The target is a DUF1775 domain-containing protein from Pseudomonadota.

Target sequence: MKKCFTLLALMGATAAQAHVTLDPSTATAGAYQKLAFRVGHGCDGKATTGLTVTLPDGATHAKPMPKPGWKIAVTDSGALHEISWRGGSLPDAYFDEFVVQVKLSGEPGKLYFRVVQECGKVSVAWDEIAGEKMKAPAPVLDVLPAPAGAQAHAH

Starting nanobody, numbered sequentially along the chain: QVQLVESGGGLVQAGGSLRLSCAASGFTSEFSVIHWYRQAPGKEREWVAAIRYGIGYTHYADSVKGRFTISRDNAKNTVYLQMNSLKPEDTAVYYCNVEEPTEDGTSYNYWGQGTQVTVSA

Modelled complex:
Amino acid sequence: MKKCFTLLALMGATAAQAHVTLDPSTATAGAYQKLAFRVGHGCDGKATTGLTVTLPDGATHAKPMPKPGWKIAVTDSGALHEISWRGGSLPDAYFDEFVVQVKLSGEPGKLYFRVVQECGKVSVAWDEIAGEKMKAPAPVLDVLPAPAGAQAHAH
Amino acid sequence: QVQLVESGGGLVQAGGSLRLSCAASGFTSEFSVIHWYRQAPGKEREWVAAIRYGIGYTHYADSVKGRFTISRDNAKNTVYLQMNSLKPEDTAVYYCNVEEPTEDGTSYNYWGQGTQVTVSA
């Protein structure tokens, strides 16, 4: 006797990812870390024309990678640290990555990077941090403890 | 030429409200950010809130979240700071600032003259 249905194939498909996501998803405390903010499609089918990332306190010394076709600016007033890419056009049918190097603090834990995605005159804020079912979650980096015995390198 | 004029300061009792205005013109960068700062007597200047020009995304210092709201009226080239539930600790000169990032990773900062806010107990 046997059984059963293999009806579980019914859910394999994730909804197309509207989210701005982060690669990698984990990193080591105290390291310099390359972060790629992946944009998988536009806003309601419209091309992405701007991206602004707000850095949390645990990520400093940000250096954006040059990106042909985009103007890049660093905002560093007071307590606000942001990287902005504008003036480009990423069609909805393509994906791309927006890359920055940061220095991570020595504190393990989750770092949330708020992102505003512009598509012409409309925008989406990926800035939700709490909640079980978030519609627009902030990209997150899970910062892991440094290995035992690791020490800060003097130059 | 960037010009910044603050107004709306004054004397108010604790628990009261004020709305500050910053008439801001002449900045041209698509990356411009408008900030409010404040400086109490004998203290360092403290960042309060920011609004990114164009897209309208806002940021707040923890000390003012839930009480202050920054907003912009594009037609009037004016940025507002609505201050509710004011406390004596909010007493300061409030400054409007425009940050214009450059392509070489630096920023120009332009400052208004400030407007006094006094919150009495």
């Amino acid at each position: 006797m046997k059984k059963c249905f293999t009806l579980l194939a019914l859910m394999g498909a994730t909804a197309a990812q509207a989210h701005v996501t982060l690669d990698p998803s984990t990193a080591t405390a105290g390291a310099y870390q390359k972060l790629a903010f992946r944009v998988g499609h536009g806003c309601d089918g419209k091309a992405t024309t701007g991206l602004t990332v707000t850095l949390p306190d645990g990520a400093t010394h940000a250096k954006p990678m040059p990106k042909p076709g985009w103007k890049i600016a660093v905002t560093d007033s007071g307590a606000l640290h942001e990287i902005s890419w504008r003036g480009g056009s990423l069609p909805d049918a393509y994906f791309d990555e927006f890359v920055v190097q940061v220095k991570l603090s020595g504190e393990p834990g989750k770092l949330y990077f708020r992102v505003v995605q512009e598509c012409g005159k409309v925008s989406v804020a990926w800035d939700e941090i709490a909640g079980e079912k978030m519609k627009a979650p902030a990209p997150v980096l899970d910062v892991l403890p440094a290995p035992a015995g690791a020490q800060a390198h003097a130059h | 030429q960037v010009q910044l004029v603050e107004s709306g300061g004054g004397l108010v009792q604790a628990g009261g409200s004020l709305r500050l205005s910053c008439a801001a013109s002449g900045f041209t960068s698509e990356f411009s950010v408008i900030h409010w700062y404040r400086q109490a007597p004998g203290k360092e200047r403290e960042w309060v809130a920011a609004i990114r020009y164009g897209i309208g995304y806002t940021h707040y210092a923890d000390s003012v979240k839930g009480r202050f709201t920054i907003s912009r009226d594009n037609a009037k080239n004016t940025v507002y700071l609505q201050m509710n539930s004011l406390k004596p600790e909010d007493t300061a000169v409030y400054y409007c600032n425009v940050e214009e990032p450059t392509e070489d990773g630096t920023s120009y900062n332009y400052w208004g003259q400030g407007t006094q806010v006094t919150v009495s107990a």

Every structure and outcome here reflects a computed prediction of the interface rather than a laboratory measurement.

The first variant combined V33A in CDR1 with P101E in CDR3. The binder's V33 had grazed target T75 and L80, while its P101 rested on target A73. Under these edits, predicted binding was much worse. No reliable binding arrangement emerged, and the two edits could not be judged separately.

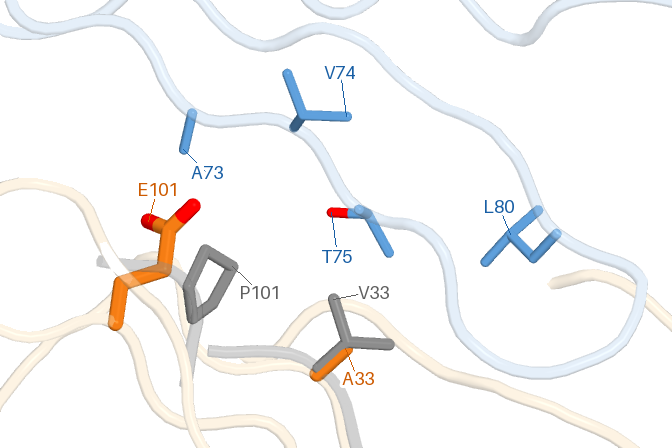
P101E and V33A are overlaid on the earlier pose near target A73, V74, T75 and L80, with old side chains gray, new ones orange and target residues blue. Each close-up shows one of several predicted models, with close polar atoms joined by dashes; the text goes by what most predictions agree on, which may be fewer bonds.

Y57F in CDR2 was paired with P101D. The binder's Y57 had lain against target V116, A125 and D127 and hydrogen-bonded to D127, while P101 contacted target A73. The predicted outcome was a large loss, with no dependable placement on the target. Phenylalanine lacks tyrosine's hydroxyl and aspartate puts charge beside a nonpolar methyl group, so either could have contributed.

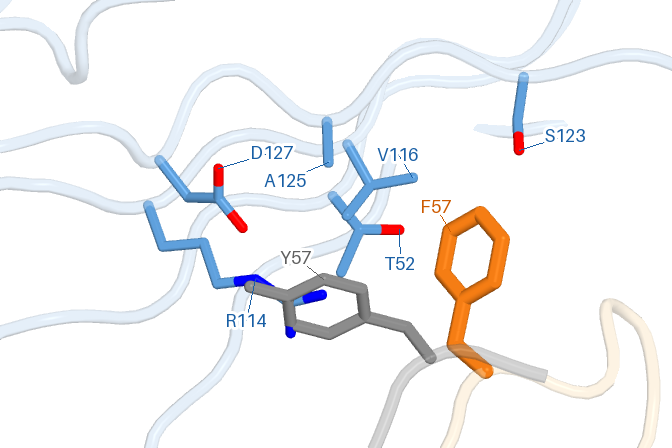
Y57F is shown with target V116, A125 and D127.

E103Y replaced a CDR3 glutamate that only brushed target K71. The substitution reduced predicted affinity. Tyrosine made just glancing contact with target K71 and I72, and the binder's E99 stopped packing on target T75. The ring apparently gained too little to justify removing a negative charge near a lysine.

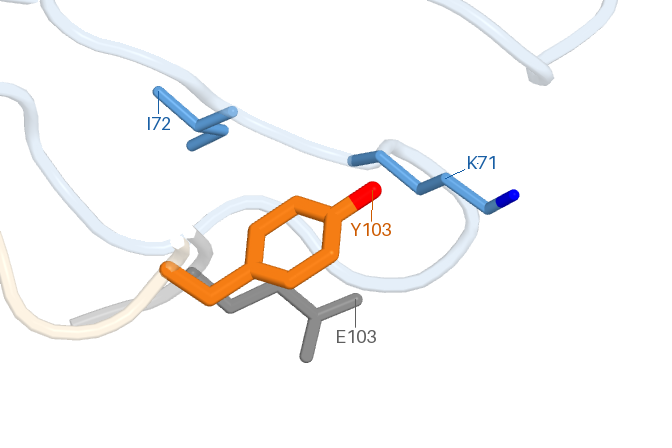
E103Y is shown with target K71 and I72.

Y57R came with N109S, changing the tyrosine on target V116, A125 and D127 and a CDR3 asparagine that skimmed target S77. Modelled binding was much worse, and the complex was left uncertain. Arginine could in principle pair with the target's D127, but no such benefit was evident in this combination.

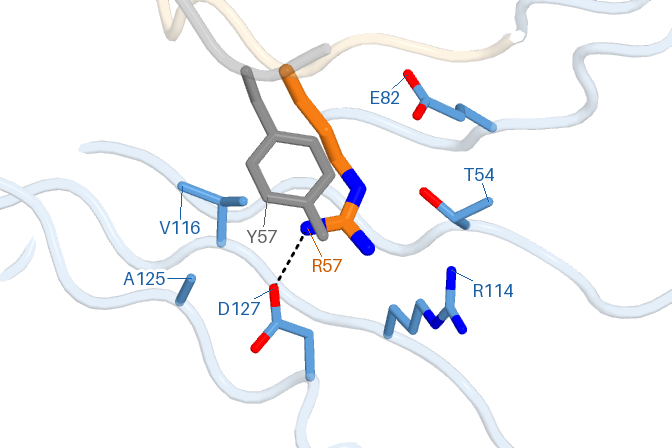
Y57R is shown with target R114, V116, A125 and D127.

P101V altered only the proline resting on target A73. The computed outcome was a loss. Valine kept that contact, and the binder's E103 gained a salt bridge to target K71, but its E30 lost one to target R86. The branched residue may have shifted the loop and, with it, the neighboring charge pairs.

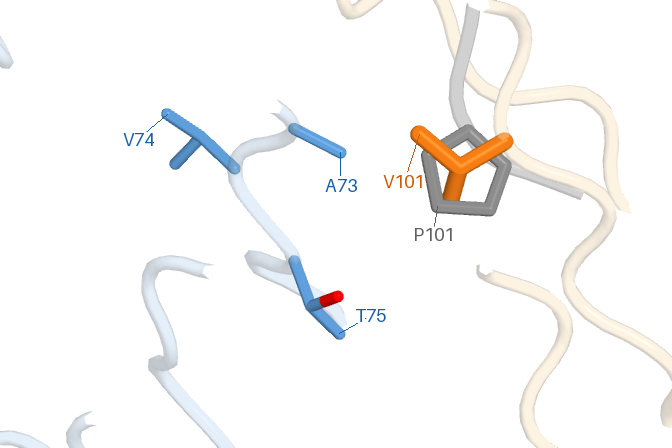
P101V is shown with target A73, V74 and T75.

Y57E and E99L changed the tyrosine beside target D127 and a CDR3 glutamate that packed on target T75 and S77, hydrogen-bonding to S77 and the backbone of D76. Together they greatly reduced predicted affinity, leaving no credible docking. Glutamate might be repelled by the target's D127, and a leucine side chain cannot form hydrogen bonds, but neither effect was isolated.

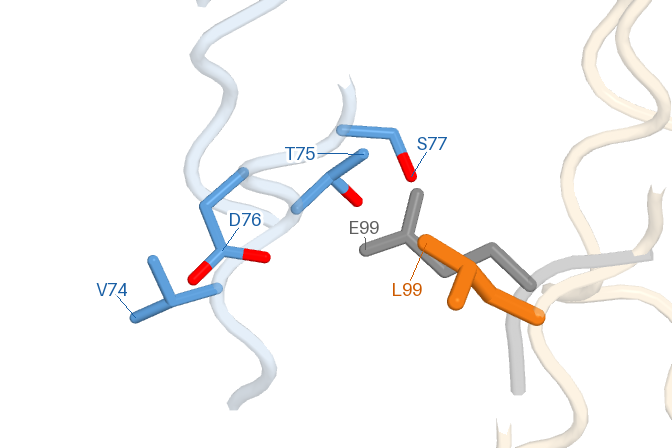
E99L is overlaid on the earlier pose near target T75, D76 and S77.

E30D accompanied Y57L. The binder's E30, in CDR1, had formed salt bridges with target K71 and R86, and Y57 had covered target V116, A125 and D127. Under the pair, predicted binding was worse. The shorter aspartate held target R86 but lost K71, while leucine exchanged all the tyrosine's contacts for packing on target R114. Reduced reach at either position could explain the decline.

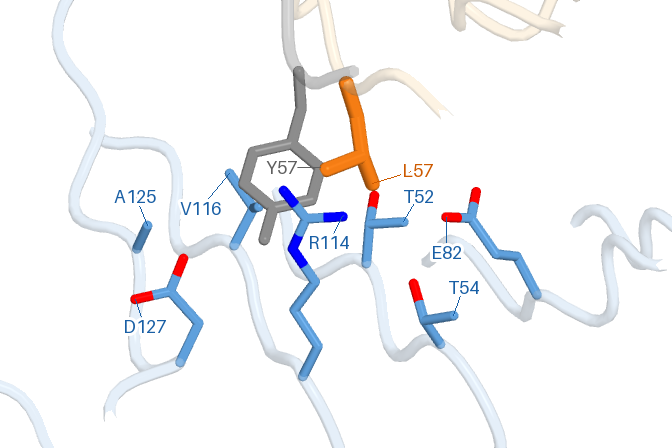
Y57L is shown with target R114, V116, A125 and D127.

F31L replaced a CDR1 ring that lay across target K71, A73, S84 and R86. The modelled result was a loss. Leucine retained only S84 and R86, and the binder's E30 lost its salt bridge to target K71. A broad, flat ring probably spans this patch better, covering both the small residues and the hydrocarbon stems of the charged ones.

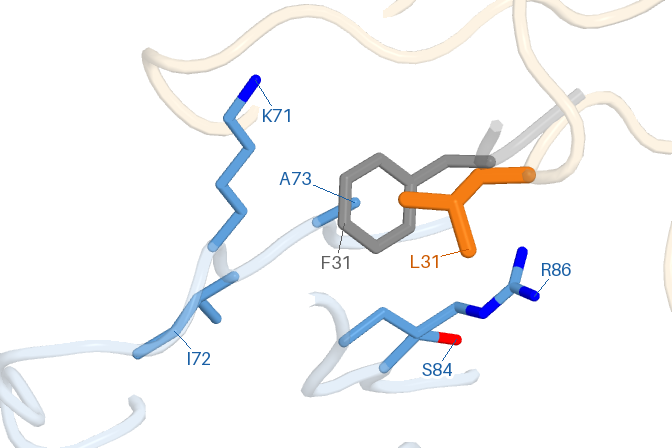
F31L is shown with target K71, A73, S84 and R86.

F31P put proline in place of the same ring on target K71, A73, S84 and R86. The substitution sharply reduced expected affinity, and no trustworthy complex was obtained. Proline offers less surface and restricts the backbone, which may also have distorted CDR1.

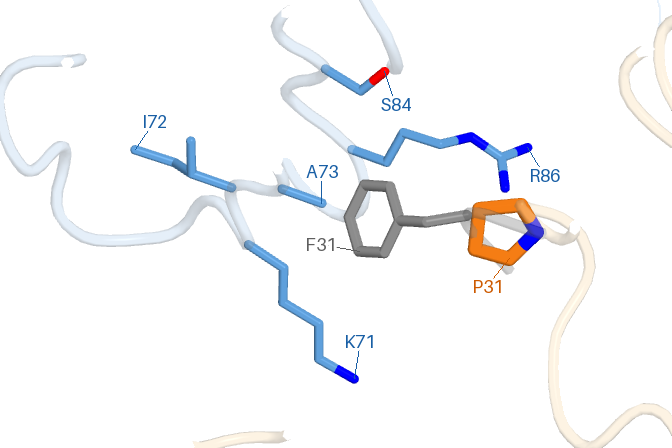
F31P is overlaid on the earlier pose near target K71, A73, S84 and R86.

A50F in CDR2 and E103L changed binder residues that lightly touched target L80 and K71, respectively. Predicted binding was much worse, with the nanobody's position unresolved. Crowding by the new ring and removal of the charge near the lysine were both possible causes.

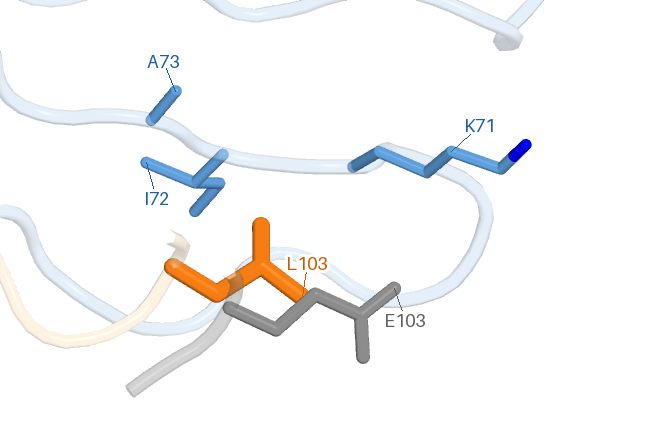
E103L is shown with target K71, I72 and A73.

R52Q replaced a CDR2 arginine that packed on target T52, hydrogen-bonded to target T75 and S84, and formed a salt bridge with target E82. The computed outcome was a large loss. Glutamine kept only a hydrogen bond to E82, and the binder's E30 lost both salt bridges. The damage may therefore have come from a wider rearrangement as well as from the missing arginine contacts.

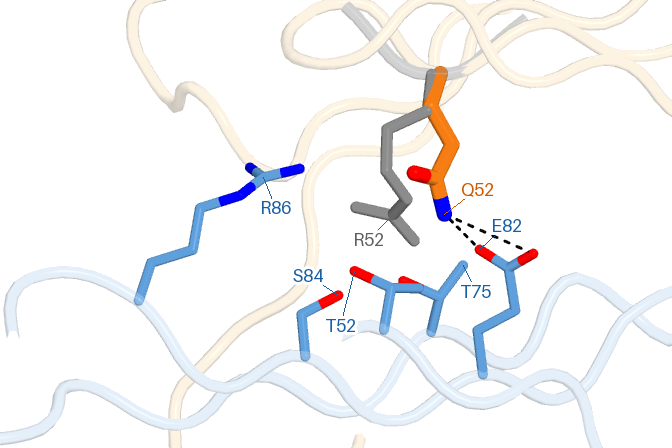
R52Q is shown with target T52, T75, E82 and S84.

G54I and I55N changed adjacent CDR2 residues. The glycine had no lasting target contact, and the isoleucine lay against target V116 and E118. The pair enhanced predicted affinity and was carried into the working design. The binder's new I54 packed on target R86, while its N55 packed on and hydrogen-bonded to target E118. Added nonpolar contact and a polar partner for the glutamate both plausibly helped, although the binder's E30 gave up a backbone hydrogen bond to target R86.

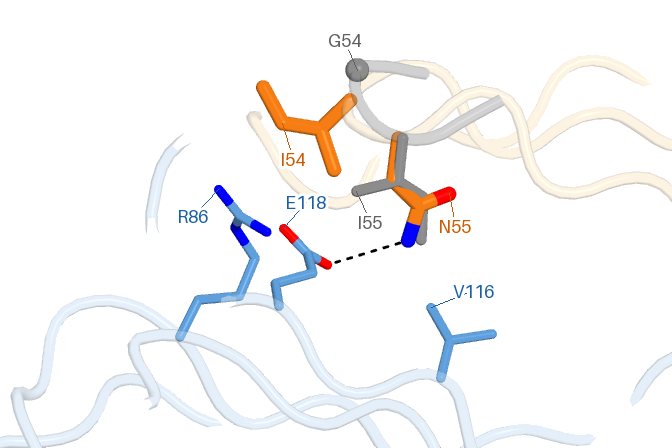
I55N and G54I are shown with target R86, V116 and E118.

R52S was combined with S107T, changing the arginine paired with target E82 and a CDR3 serine that grazed target V74. Modelled binding was worse than for the updated working design. The binder's S52 merely brushed target R86, its T107 added no contact, and its E30 lost the salt bridge to target R86. Serine may have been too short to replace arginine's interactions, though it was not tested alone.

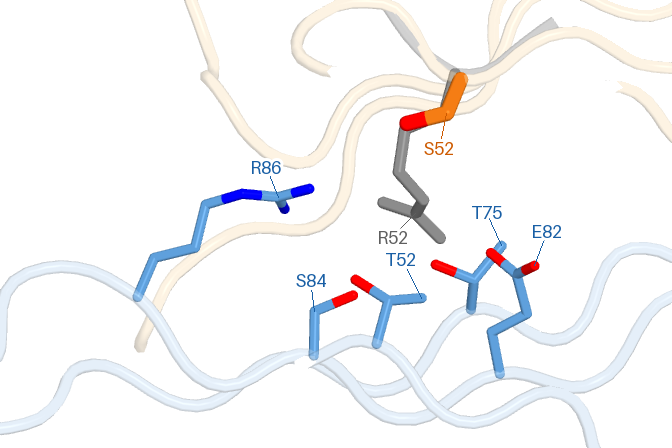
R52S is shown with target T52, T75, E82 and R86.

S32A in CDR1 and Y53W in CDR2 replaced residues with no persistent target contact. The predicted outcome was an improvement, and both edits joined the working design. Neither new residue made a lasting contact either, so the contacts did not explain the gain.

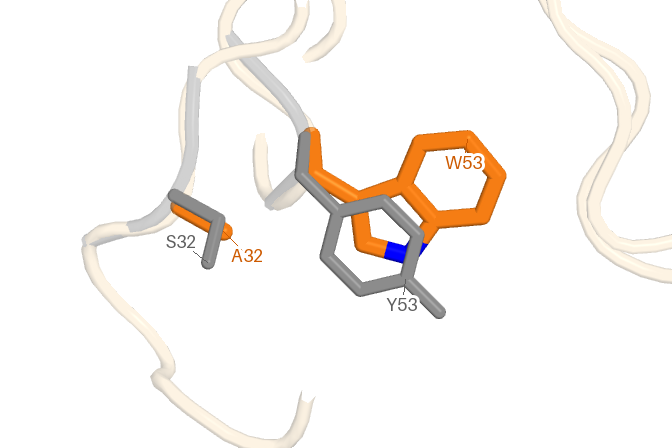
S32A and Y53W are shown, with no target residue near enough to draw.

F31Y and N55K altered the ring on target K71, A73, S84 and R86 and the asparagine bonded to target E118. They greatly reduced computed affinity, and no convincing arrangement was found. Lysine might have seemed a natural partner for the target's E118, but its length or tyrosine's added hydroxyl may have fitted poorly.

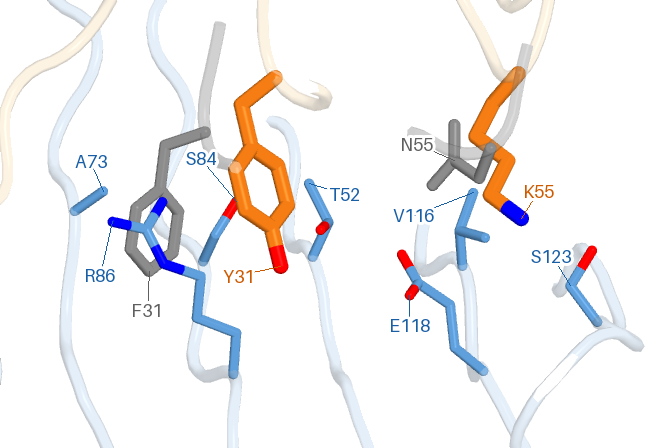
F31Y and N55K are shown with target A73, S84, R86 and E118.

F31I again replaced the ring spanning target K71, A73, S84 and R86. Under this edit, predicted binding was much worse, and the binding geometry was uncertain. Taken with leucine and proline, isoleucine suggested that the site needed phenylalanine's shape as well as its hydrophobicity.

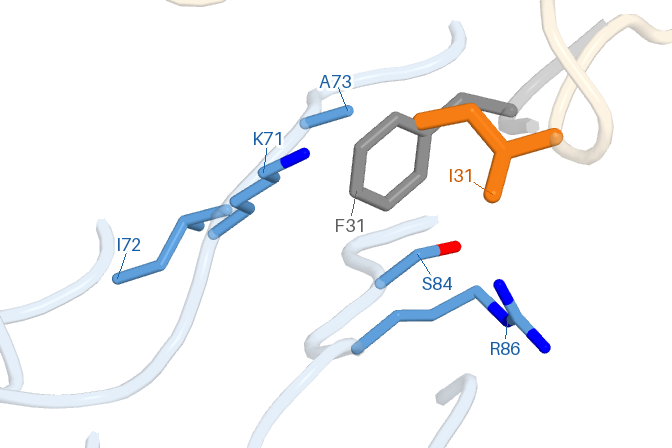
F31I is overlaid on the earlier pose near target K71, A73, S84 and R86.

R52N replaced the arginine, which in the working design contacted target T52, T75 and E82. The modelled outcome was essentially no change, and arginine was retained. Asparagine hydrogen-bonded to target R86 instead. The binder's E30 traded its salt bridge to that residue for a backbone hydrogen bond, while its H35 and N55 gained packing on target L80 and V116, respectively. These contacts may have compensated, so the salt bridge to target E82 did not appear indispensable in this background.

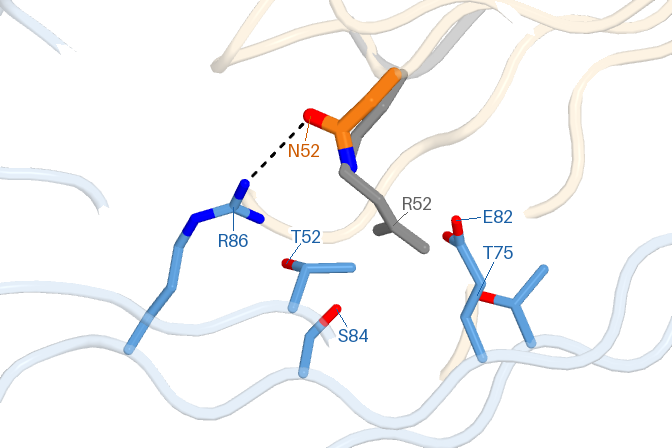
R52N is shown with target T52, T75, E82 and R86.

P101G removed a proline that by now only skimmed target A73, V74 and T75. The substitution enhanced predicted affinity and was kept. Glycine touched those residues just as lightly, but the binder's V33 gained packing on target T75, its N55 gained packing on target V116, and its E99 gained a hydrogen bond to the backbone of target S77. A smaller, more flexible residue probably let its neighbors settle closer, consistent with the earlier loss under bulkier valine.

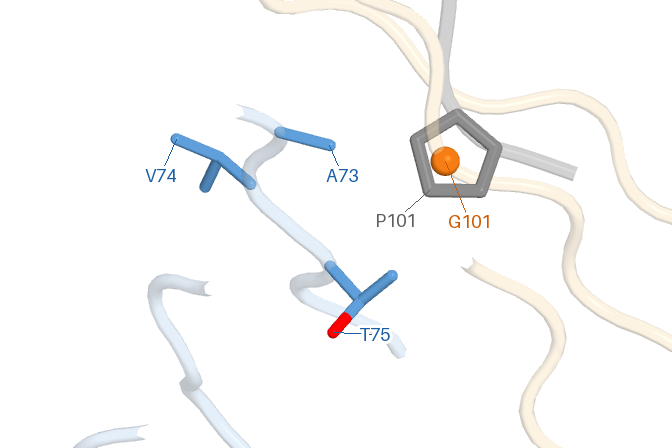
P101G is shown with target A73, V74 and T75.

The best design thus carried S32A, Y53W, G54I, I55N and P101G. It had a confidently modelled interface and was predicted to bind far better than the starting nanobody.

Its sequence was: QVQLVESGGGLVQAGGSLRLSCAASGFTSEFAVIHWYRQAPGKEREWVAAIRWINGYTHYADSVKGRFTISRDNAKNTVYLQMNSLKPEDTAVYYCNVEEGTEDGTSYNYWGQGTQVTVSA

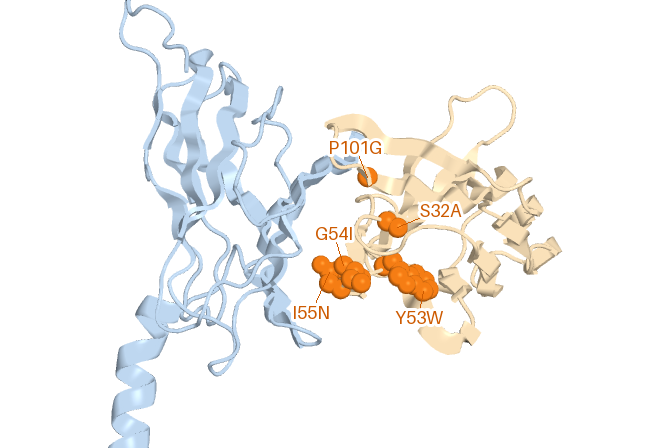
The whole final complex is shown with the target pale blue, the binder pale orange and side chains that differ from the start as orange spheres.

The predictions favor a binder that covers the target's K71 and R86 patch with phenylalanine at position 31 and a glutamate at 30 long enough to reach both charges. In CDR2, they favor arginine at 52 toward target E82, with asparagine a comparable alternative, and nonpolar I54 against target R86 together with polar N55 at target E118. The binder's Y57 on target V116, A125 and D127 and its E99 along target T75 to S77 appear worth preserving, although they were only changed alongside other edits. Binder H35, Y37, W47 and H59 also contact the target's S77 to E82 stretch but were never varied.

Away from the main contacts, the predictions favor glycine at binder position 101, glutamate at 103 near target K71, and A32 with W53 as a pair. They disfavor aliphatic residues or proline at 31, glutamine at 52, valine at 101 and tyrosine at 103. New charges at 55, 57 or 101 also warrant caution, since they appeared only in combinations predicted to bind much worse.